# Shaping a nanobody against the repressor ArsR

An arginine, one residue from the end of the target's chain, stands out in a largely helical site rich in acidic side chains. The target is ArsR, a DNA-binding transcriptional repressor from Spiribacter, and the binder is a nanobody.

Target sequence: MGAEASALAVTLRGAEFHRIISDEGRLKMLTSLHEAGELDAEELAAALALEITETRRSLGELTASGLLAERRERFRIHYRLADGLPAWVTIALGAARH

Starting nanobody: QVQLQESGGGLEQAGDSLRLSCAASGLTLSKHGMGWFRQAPGKEREFVAYIFSIGGGTYYTNSVKGRFTISRDNAKNTVYLQMNSLKPEDTAVYYCARKTRRRSFRDPEYYDYWGQGTQVTVSS

Backbone model:
């Protein structure tokens, strides 16, 4: 009867993370949020010269993967790196800024 | 010993261009986002432009978009603000500042080092 399904809260594997960051746009979004702390989609799209629709789609994917957390404020969604990410994720993002 | 030093301010005519520089000594800028702010007499300090440490991403307040360009030269540990098509409402003391790794880059509260400022005056 040991430790059962409580590990189901684990959402991110190394292989999944590497697949996600293989896309340059998603990587830039993650490193920008790592630096700025919290941004909405319009700020991020403007800073990275990306289409707003594409940016929103990518942010949704990153949120669904467990890398981002959302904070809703009226008609805006603010994004930040999720709390509780493994240290190796944040170290990798810091290194990727090179 | 640790400081940011703005330079390049002066008196200009409307329509002119001016380039501000922000050089750091005793601290490194290359791993930090950098911002320019300005403060006109009797007004609060307002955000002007931001440049990310990685990827060259930039962001501008609406009133300067298309006229001002923020850039950086990490080898010289320096950030610049190119100001084209100057207007009298651009008159202010301009400050550069180094971003912390916290909330919005628009809020001066989240910057840890500030320059002393350089005056830009634009006459009509």
């Amino acid at each position: 009867m040991g430790a059962e399904a409580s590990a189901l809260a684990v959402t991110l594997r190394g292989a999944e993370f590497h697949r996600i960051i293989s896309d340059e746009g998603r990587l830039k979004m993650l490193t920008s949020l790592h630096e700025a702390g919290e941004l909405d989609a319009e700020e991020l799209a403007a800073a990275l010269a990306l289409e707003i629709t594409e940016t929103r789609r990518s942010l949704g994917e990153l949120t669904a993967s467990g890398l981002l957390a959302e904070r809703r404020e009226r008609f805006r969604i603010h994004y930040r790196l999720a709390d509780g990410l493994p240290a190796w994720v944040t170290i990798a993002l810091g290194a990727a800024r090179h | 010993q640790v400081q940011l030093q703005e330079s390049g301010g002066g008196l200009e005519q409307a329509g002119d261009s001016l380039r501000l520089s922000c050089a750091a000594s005793g601290l490194t800028l290359s791993k930090h986002g950098m911002g320019w702010f300005r403060q006109a007499p009797g007004k609060e300090r307002e955000f002007v432009a931001y440049i990310f440490s990685i990827g060259g991403g930039t962001y501008y307040t609406n009133s300067v978009k298309g006229r001002f360009t923020i850039s950086r030269d990490n080898a010289k540990n320096t950030v610049y603000l190119q100001m084209n098509s100057l207007k009298p409402e651009d008159t202010a003391v301009y400050y550069c500042a180094r971003k912390t790794r916290r909330r919005s880059f628009r809020d001066p509260e989240y910057y840890d080092y500030w320059g002393q400022g350089t005056q830009v005056t634009v006459s009509s």

Nothing here is measured: every structure and every change in binding is a computed prediction. Residues are numbered sequentially along each chain, without an antibody numbering scheme. The starting nanobody has no reliably predicted position on the target.

## Trial 1: G33L+F52L+G57P

Q: Does G33L+F52L+G57P enhance predicted binding?

A: No, it reduces it. The mutations add bulk in CDR1, and remove a ring and stiffen the backbone in CDR2. Neither design docks convincingly, so contacts cannot explain the loss, and no single mutation can be blamed.

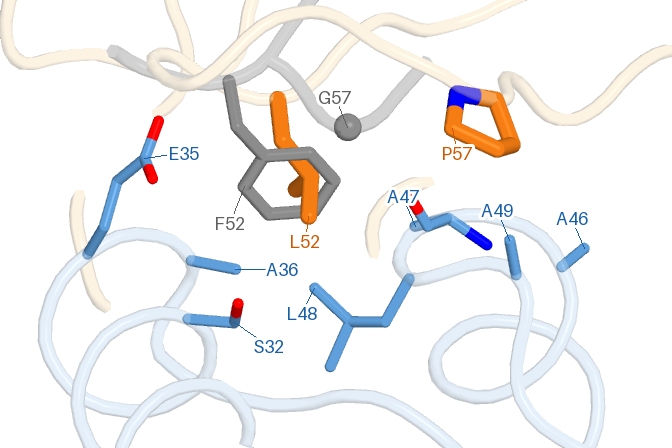
F52L and G57P near the target's Ser32, Glu35, Ala36 and Ala47, with old side chains gray, new ones orange and target residues blue. Here and below, any dashes link polar atoms that lie close in one sampled model; the text counts only contacts that most of the models share.

## Trial 2: R103S

Q: Would R103S be a step backward?

A: No, the prediction is more like standing still. A long, positive CDR3 side chain becomes small and neutral, but the binder's placement remains uncertain, so we learn little about this position. The starting design stays.

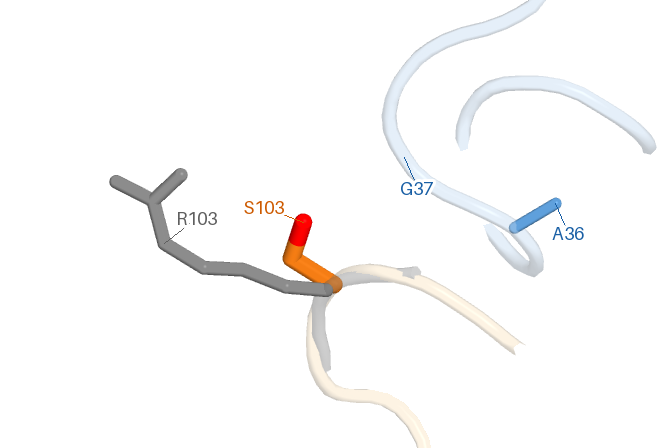
R103S near the target's Ala36 and Gly37, with the old binder laid onto the new pose.

## Trial 3: F105S

Q: Does F105S show enhanced predicted affinity over the best design so far?

A: No, the two are comparable. Serine replaces an aromatic ring in CDR3, yet with neither version settled on the target, we cannot conclude that a hydrophobic side chain is dispensable here. The mutation is not kept.

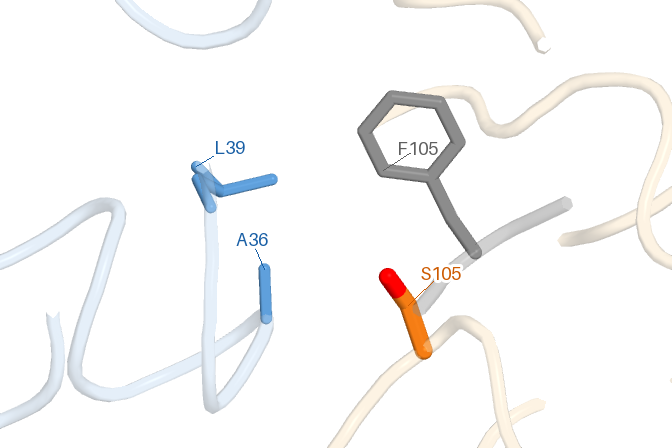
F105S beside the target's Ala36 and Leu39.

## Trial 4: Y50G

Q: Is Y50G expected to improve binding, or is it a liability?

A: It's a liability. Losing the tyrosine at the start of CDR2 might leave neighbouring loops less supported, though there is no trustworthy pose to check that against. We keep Tyr50.

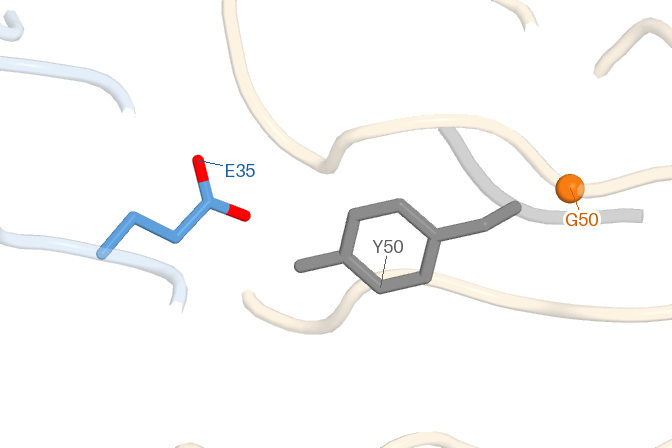
Y50G with the target's Glu35.

## Trial 5: G55F

Q: Does G55F reduce predicted binding?

A: No, it increases it greatly. For the first time the nanobody takes a well-defined position, with its new CDR2 residue Phe55 resting against the target's Lys28. Lysine carries its charge at the end of a hydrocarbon stalk, and an aromatic ring can lie against either part. That contact may anchor the loop in a way glycine cannot. G55F is carried forward.

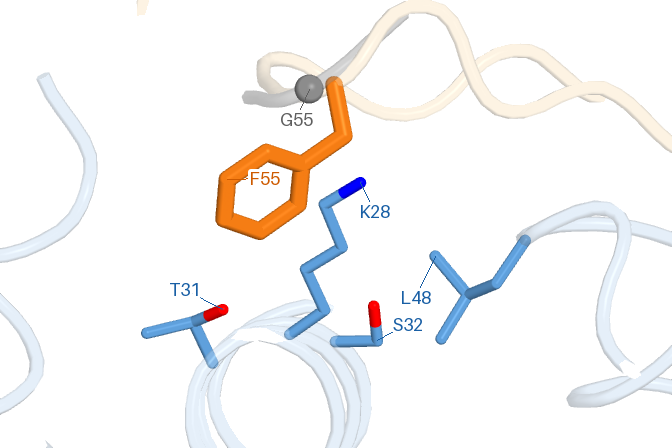
G55F among the target's Lys28, Thr31, Ser32 and Leu48.

## Trial 6: F55L+R101G+F105I

Q: How does F55L+R101G+F105I compare with the best design so far in predicted affinity?

A: It falls short. The binder's Leu55 still meets the target's Lys28, and Ile105 takes over the contacts of Phe105 with the target's Leu39 and Glu43. In CDR3, however, Arg101 lies against the target's His34 and Glu35, whereas Gly101 only grazes Ala36. Elsewhere, the binder's Arg106 gains a salt bridge to the target's Asp40, and its Arg103 stops packing against Glu38. With three mutations together, the cause stays open, and the set is dropped.

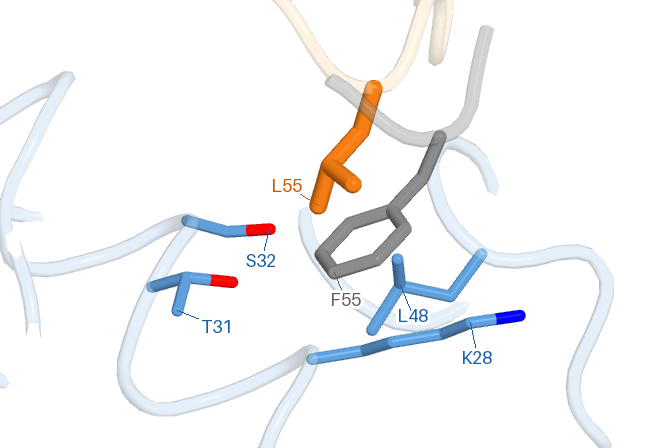
F55L near the target's Lys28, Thr31, Ser32 and Leu48.

## Trial 7: F55D

Q: Does F55D enhance modelled binding?

A: No, it reduces it. Aspartate might seem a natural partner for the target's Lys28, but it hardly reaches the lysine and forms no salt bridge. The binder's Phe52 also loses contact with the target's Ala36. This spot seems to reward a broad packing surface more than an opposite charge, and Phe55 stays.

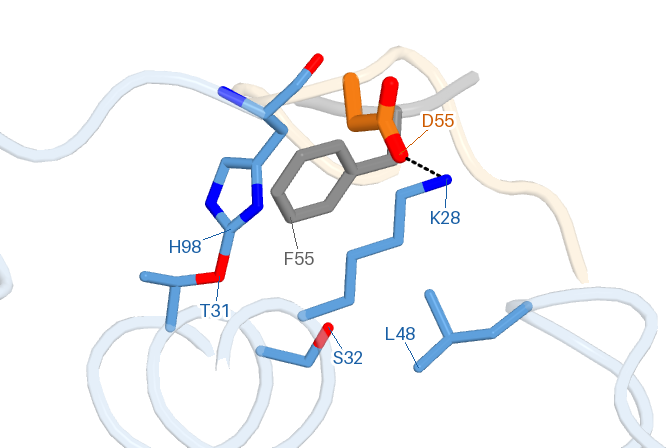
F55D near the target's Lys28, Thr31, Ser32 and Leu48.

## Trial 8: R101I

Q: Would R101I be a step backward?

A: Yes, predicted binding worsens. The binder's Arg101 lies along the target's His34 and Glu35, though uncomfortably near the like-charged Arg97. Isoleucine removes that repulsion but merely brushes Glu35. A branched, greasy side chain is probably a poor match for this polar patch, and it is not kept.

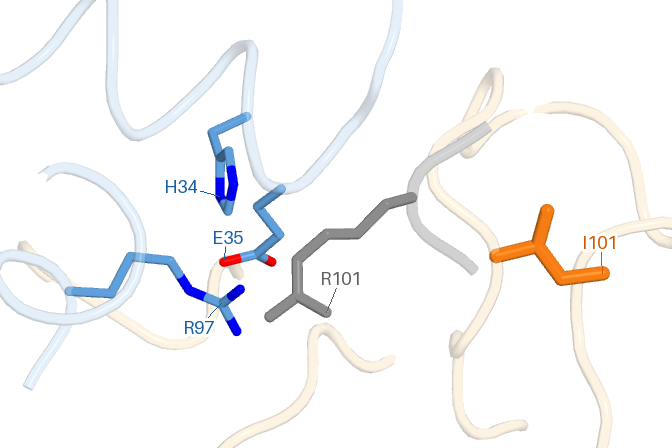
R101I by the target's His34, Glu35 and Arg97.

## Trial 9: K31N

Q: Does K31N show enhanced computed affinity over the best design so far?

A: No, it is comparable. This CDR1 residue hydrogen-bonds to the target's Arg97 through its backbone, which asparagine supplies as well as lysine. That likely explains why the swap matters so little. Lys31 remains.

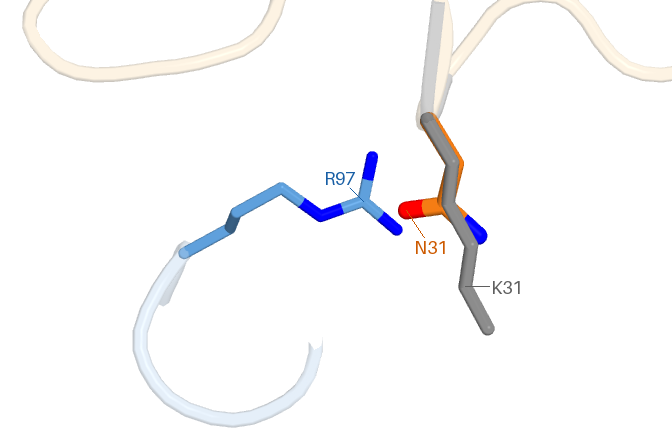
K31N beside the target's Arg97.

## Trial 10: F55L+G57F+P108V

Q: Does F55L+G57F+P108V improve predicted binding, or is it a liability?

A: It's a severe liability, and the binder no longer docks reliably. Its Phe55 ring against the target's Lys28 is gone, a new ring replaces Gly57, which just skims the target's Ala47, and CDR3 loses Pro108, which has no steady target contact. Leu55 is compatible with docking in trial 6, so crowding at 57 or a reshaped CDR3 may contribute, but neither is tested alone. All three are discarded.

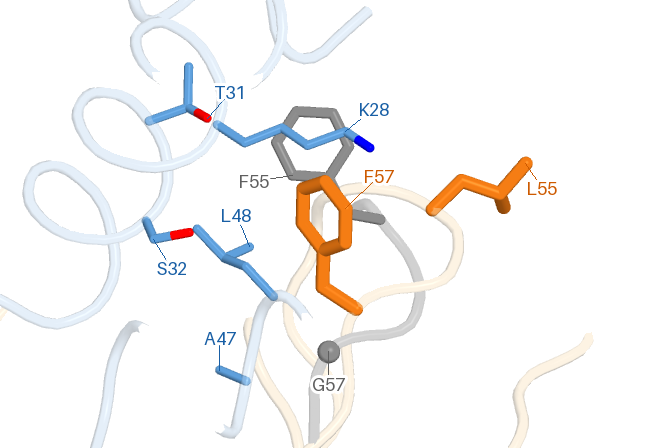
F55L and G57F near the target's Lys28, Ser32, Ala47 and Leu48.

## Trial 11: F105W

Q: Does F105W reduce predicted binding?

A: Yes, sharply. The binder's Phe105 sits against the target's Leu39 and Glu43, and with tryptophan there the model finds no dependable pose. Both side chains are aromatic, so size is the likely problem: the double ring may not fit. It is not kept.

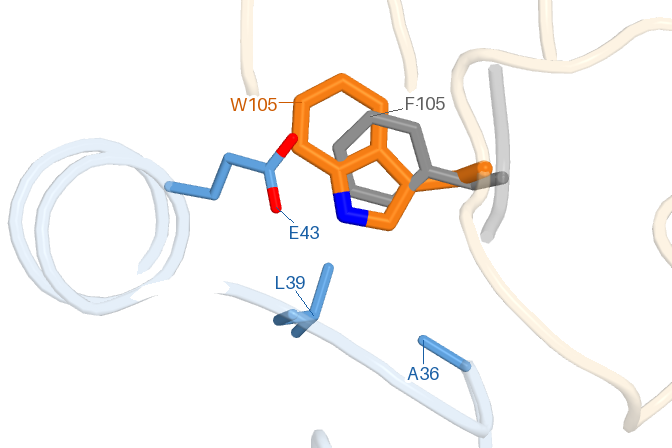
F105W by the target's Ala36, Leu39 and Glu43.

## Trial 12: R103L

Q: How does R103L compare in predicted affinity with the best design so far?

A: It falls far short. The binder's Arg103 forms a salt bridge with the target's Glu38, while also lying near the positive Arg71. Leucine still touches Glu38 but cannot pair with its charge. The losses spread, too: the binder's Gly33 gives up a backbone hydrogen bond to the target's Glu35, and its Phe52 leaves Ala36. A bulky nonpolar group among these charges may shift how the whole binder sits, so we cannot simply blame the missing salt bridge. The mutation is dropped.

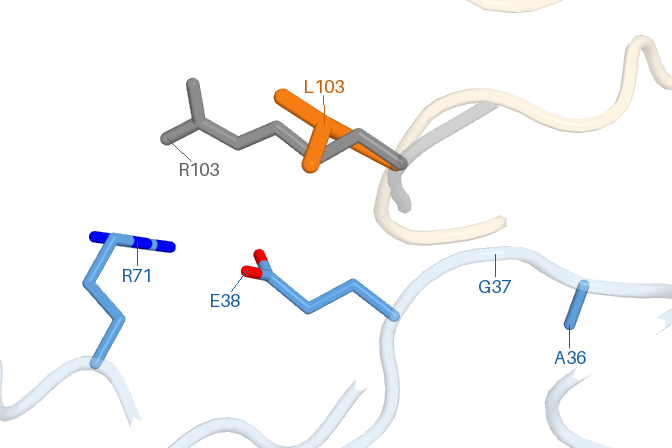
R103L near the target's Gly37, Glu38 and Arg71.

## Trial 13: K99R+R101Y+S104R

Q: Does K99R+R101Y+S104R enhance predicted binding?

A: No, it reduces it drastically, and the pose becomes uncertain. Beforehand, the binder's Lys99 hydrogen-bonds to the backbone of the target's Ala36, Arg101 rests on His34 and Glu35, and Ser104 lightly touches Ala36 and Glu38. Three bulky replacements may crowd CDR3 against this stretch of the target, although their effects cannot be separated. None is kept.

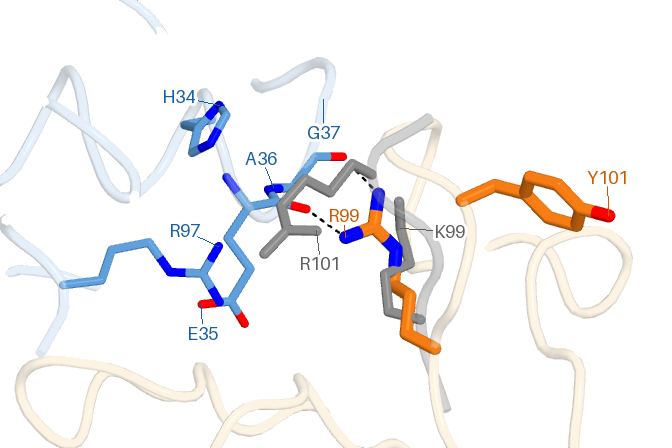
R101Y and K99R near the target's His34, Glu35, Ala36 and Arg97.

## Trial 14: S53Q

Q: Would S53Q be a step backward?

A: Yes, a large one in the prediction. In CDR2, Ser53 hydrogen-bonds to the target's Glu35 through both backbone and side chain. Glutamine keeps the backbone bond, but its side chain bonds to the target's Arg97 instead. The binder's Ile54 gains a backbone bond to Glu35, while its Phe52 loses Ala36. These trades do not explain so large a drop; perhaps glutamine is too long for the space. Ser53 stays.

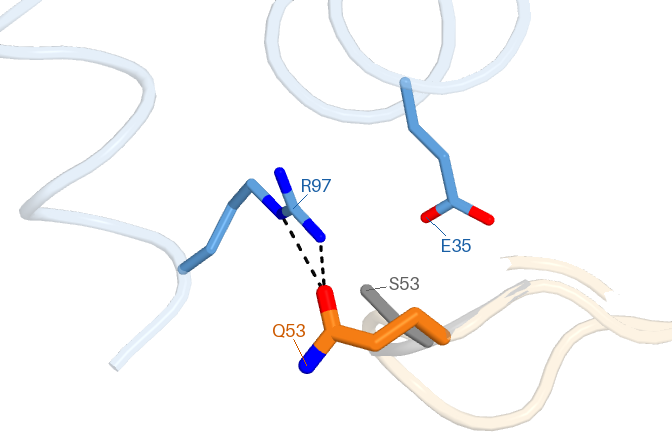
S53Q with the target's Glu35 and Arg97.

## Trial 15: F105I

Q: Does F105I show enhanced predicted affinity over the best design so far?

A: Yes, it is enhanced. Isoleucine keeps the contacts with the target's Leu39 and Glu43, and the neighbouring binder residue Arg106 gains a salt bridge to the target's Asp40. A more compact hydrophobic group may let CDR3 settle better, which fits the result with tryptophan. The gain comes despite the binder's Phe52 and Arg103 losing packing against the target's Ala36 and Glu38, respectively.

This mutation is also part of trial 6, a reminder that a losing combination can hide a useful change. F105I joins G55F.

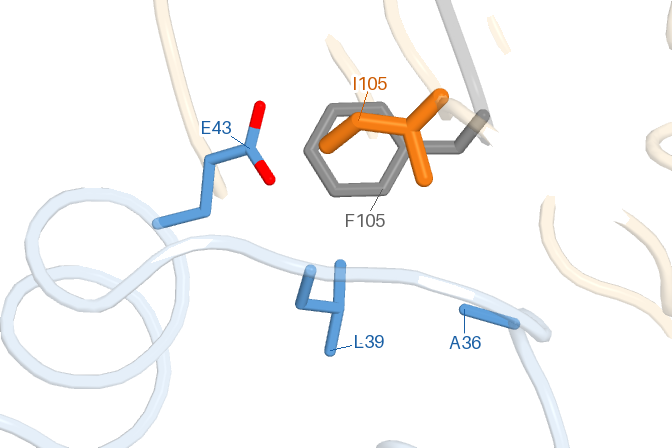
F105I beside the target's Ala36, Leu39 and Glu43.

## Trial 16: S53D+R101N+R103G

Q: Does S53D+R101N+R103G improve modelled binding, or is it a liability?

A: It improves binding. The binder's Asp53 turns serine's hydrogen bond with the target's Arg97 into a salt bridge and keeps the backbone bond to Glu35, although it trades a side-chain bond to that glutamate for a close like charge. Asn101 removes a positive charge near Arg97 and lightly touches the target from His34 to Gly37. Gly103 gives up the salt bridge with the target's Glu38 and escapes repulsion from Arg71, while preserving a backbone-to-backbone hydrogen bond with Glu38.

Elsewhere, the binder's Lys31, Phe52 and Ile54 gain contacts with the target's Arg97, Ala36 and Glu35, respectively, while its Phe55 and Arg106 lose packing against Thr31 and Glu43. Better charge matching around the target's arginines is a plausible reason for the gain, but credit belongs to the set. All three are carried forward.

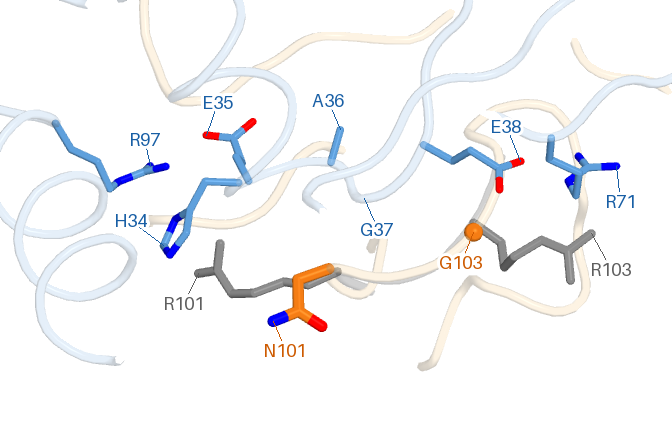
R103G and R101N near the target's His34, Glu35, Glu38, Arg71 and Arg97.

## Trial 17: S104G

Q: Does S104G reduce predicted binding?

A: No, binding holds. Serine and glycine alike make only glancing contact with the target's Glu38, so the hydroxyl appears to contribute little. With nothing gained, Ser104 stays.

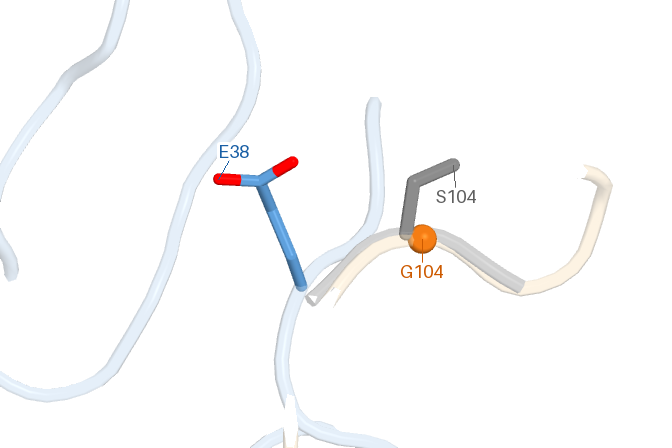
S104G beside the target's Glu38.

## Trial 18: R106F

Q: How does R106F compare with the best design so far in computed affinity?

A: It falls well short, and the binder's placement becomes unreliable. In CDR3, Arg106 forms salt bridges with the target's Asp40 and Glu43. Phenylalanine can make neither, and their loss apparently far outweighs any relief from the target's nearby Arg76. Arg106 is retained.

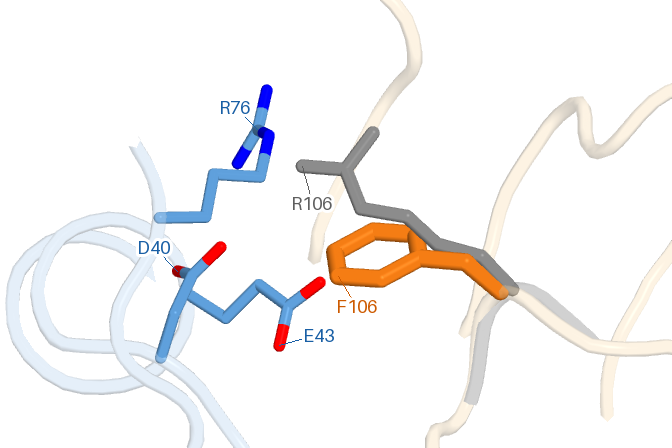
R106F near the target's Asp40, Glu43 and Arg76, with the variant laid onto the earlier design's pose.

## The resulting design: S53D+G55F+R101N+R103G+F105I

The best design overall comes from trial 16. It is predicted to bind far better than the starting nanobody, with a confidently modelled interface.

Final sequence: QVQLQESGGGLEQAGDSLRLSCAASGLTLSKHGMGWFRQAPGKEREFVAYIFDIFGGTYYTNSVKGRFTISRDNAKNTVYLQMNSLKPEDTAVYYCARKTNRGSIRDPEYYDYWGQGTQVTVSS

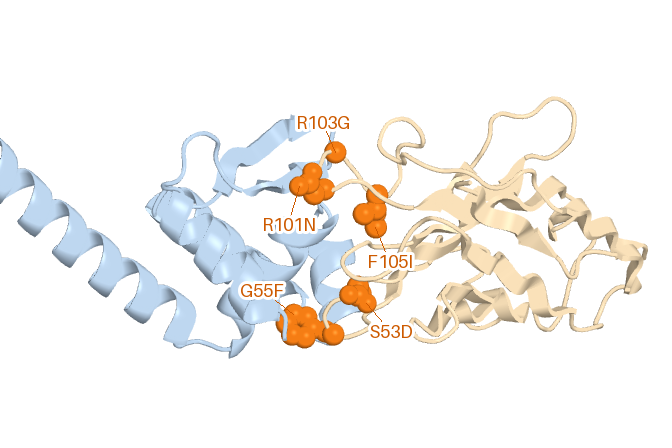
The whole final complex, with the target pale blue, the binder pale orange and the side chains that differ from the start as orange spheres.

## What this target wants from a binder

In CDR2, the predictions favor an aromatic ring at 55 against the target's Lys28 and a short polar or acidic residue at 53 beside Glu35 and Arg97. Around them, the binder's Phe52, Ile54 and Tyr59 pack against the target's helices, and Lys31 of CDR1 rests on Arg97.

In CDR3, they favor a compact hydrophobic side chain at 105 against the target's Leu39 and Glu43, followed by arginine at 106 to pair with Asp40 and Glu43. The binder's Lys99 and Gly103 hydrogen-bond to the target's backbone at Ala36 and Glu38. Small, uncharged residues at 101 and 103 are supported only in combination with Asp53.

The predictions argue against glutamine at 53, aspartate at 55, greasy side chains at 101 or 103, tryptophan at 105 and phenylalanine at 106. Overall, they favor a binder that matches the target's acidic and basic patches locally and fits closely between them without excess bulk.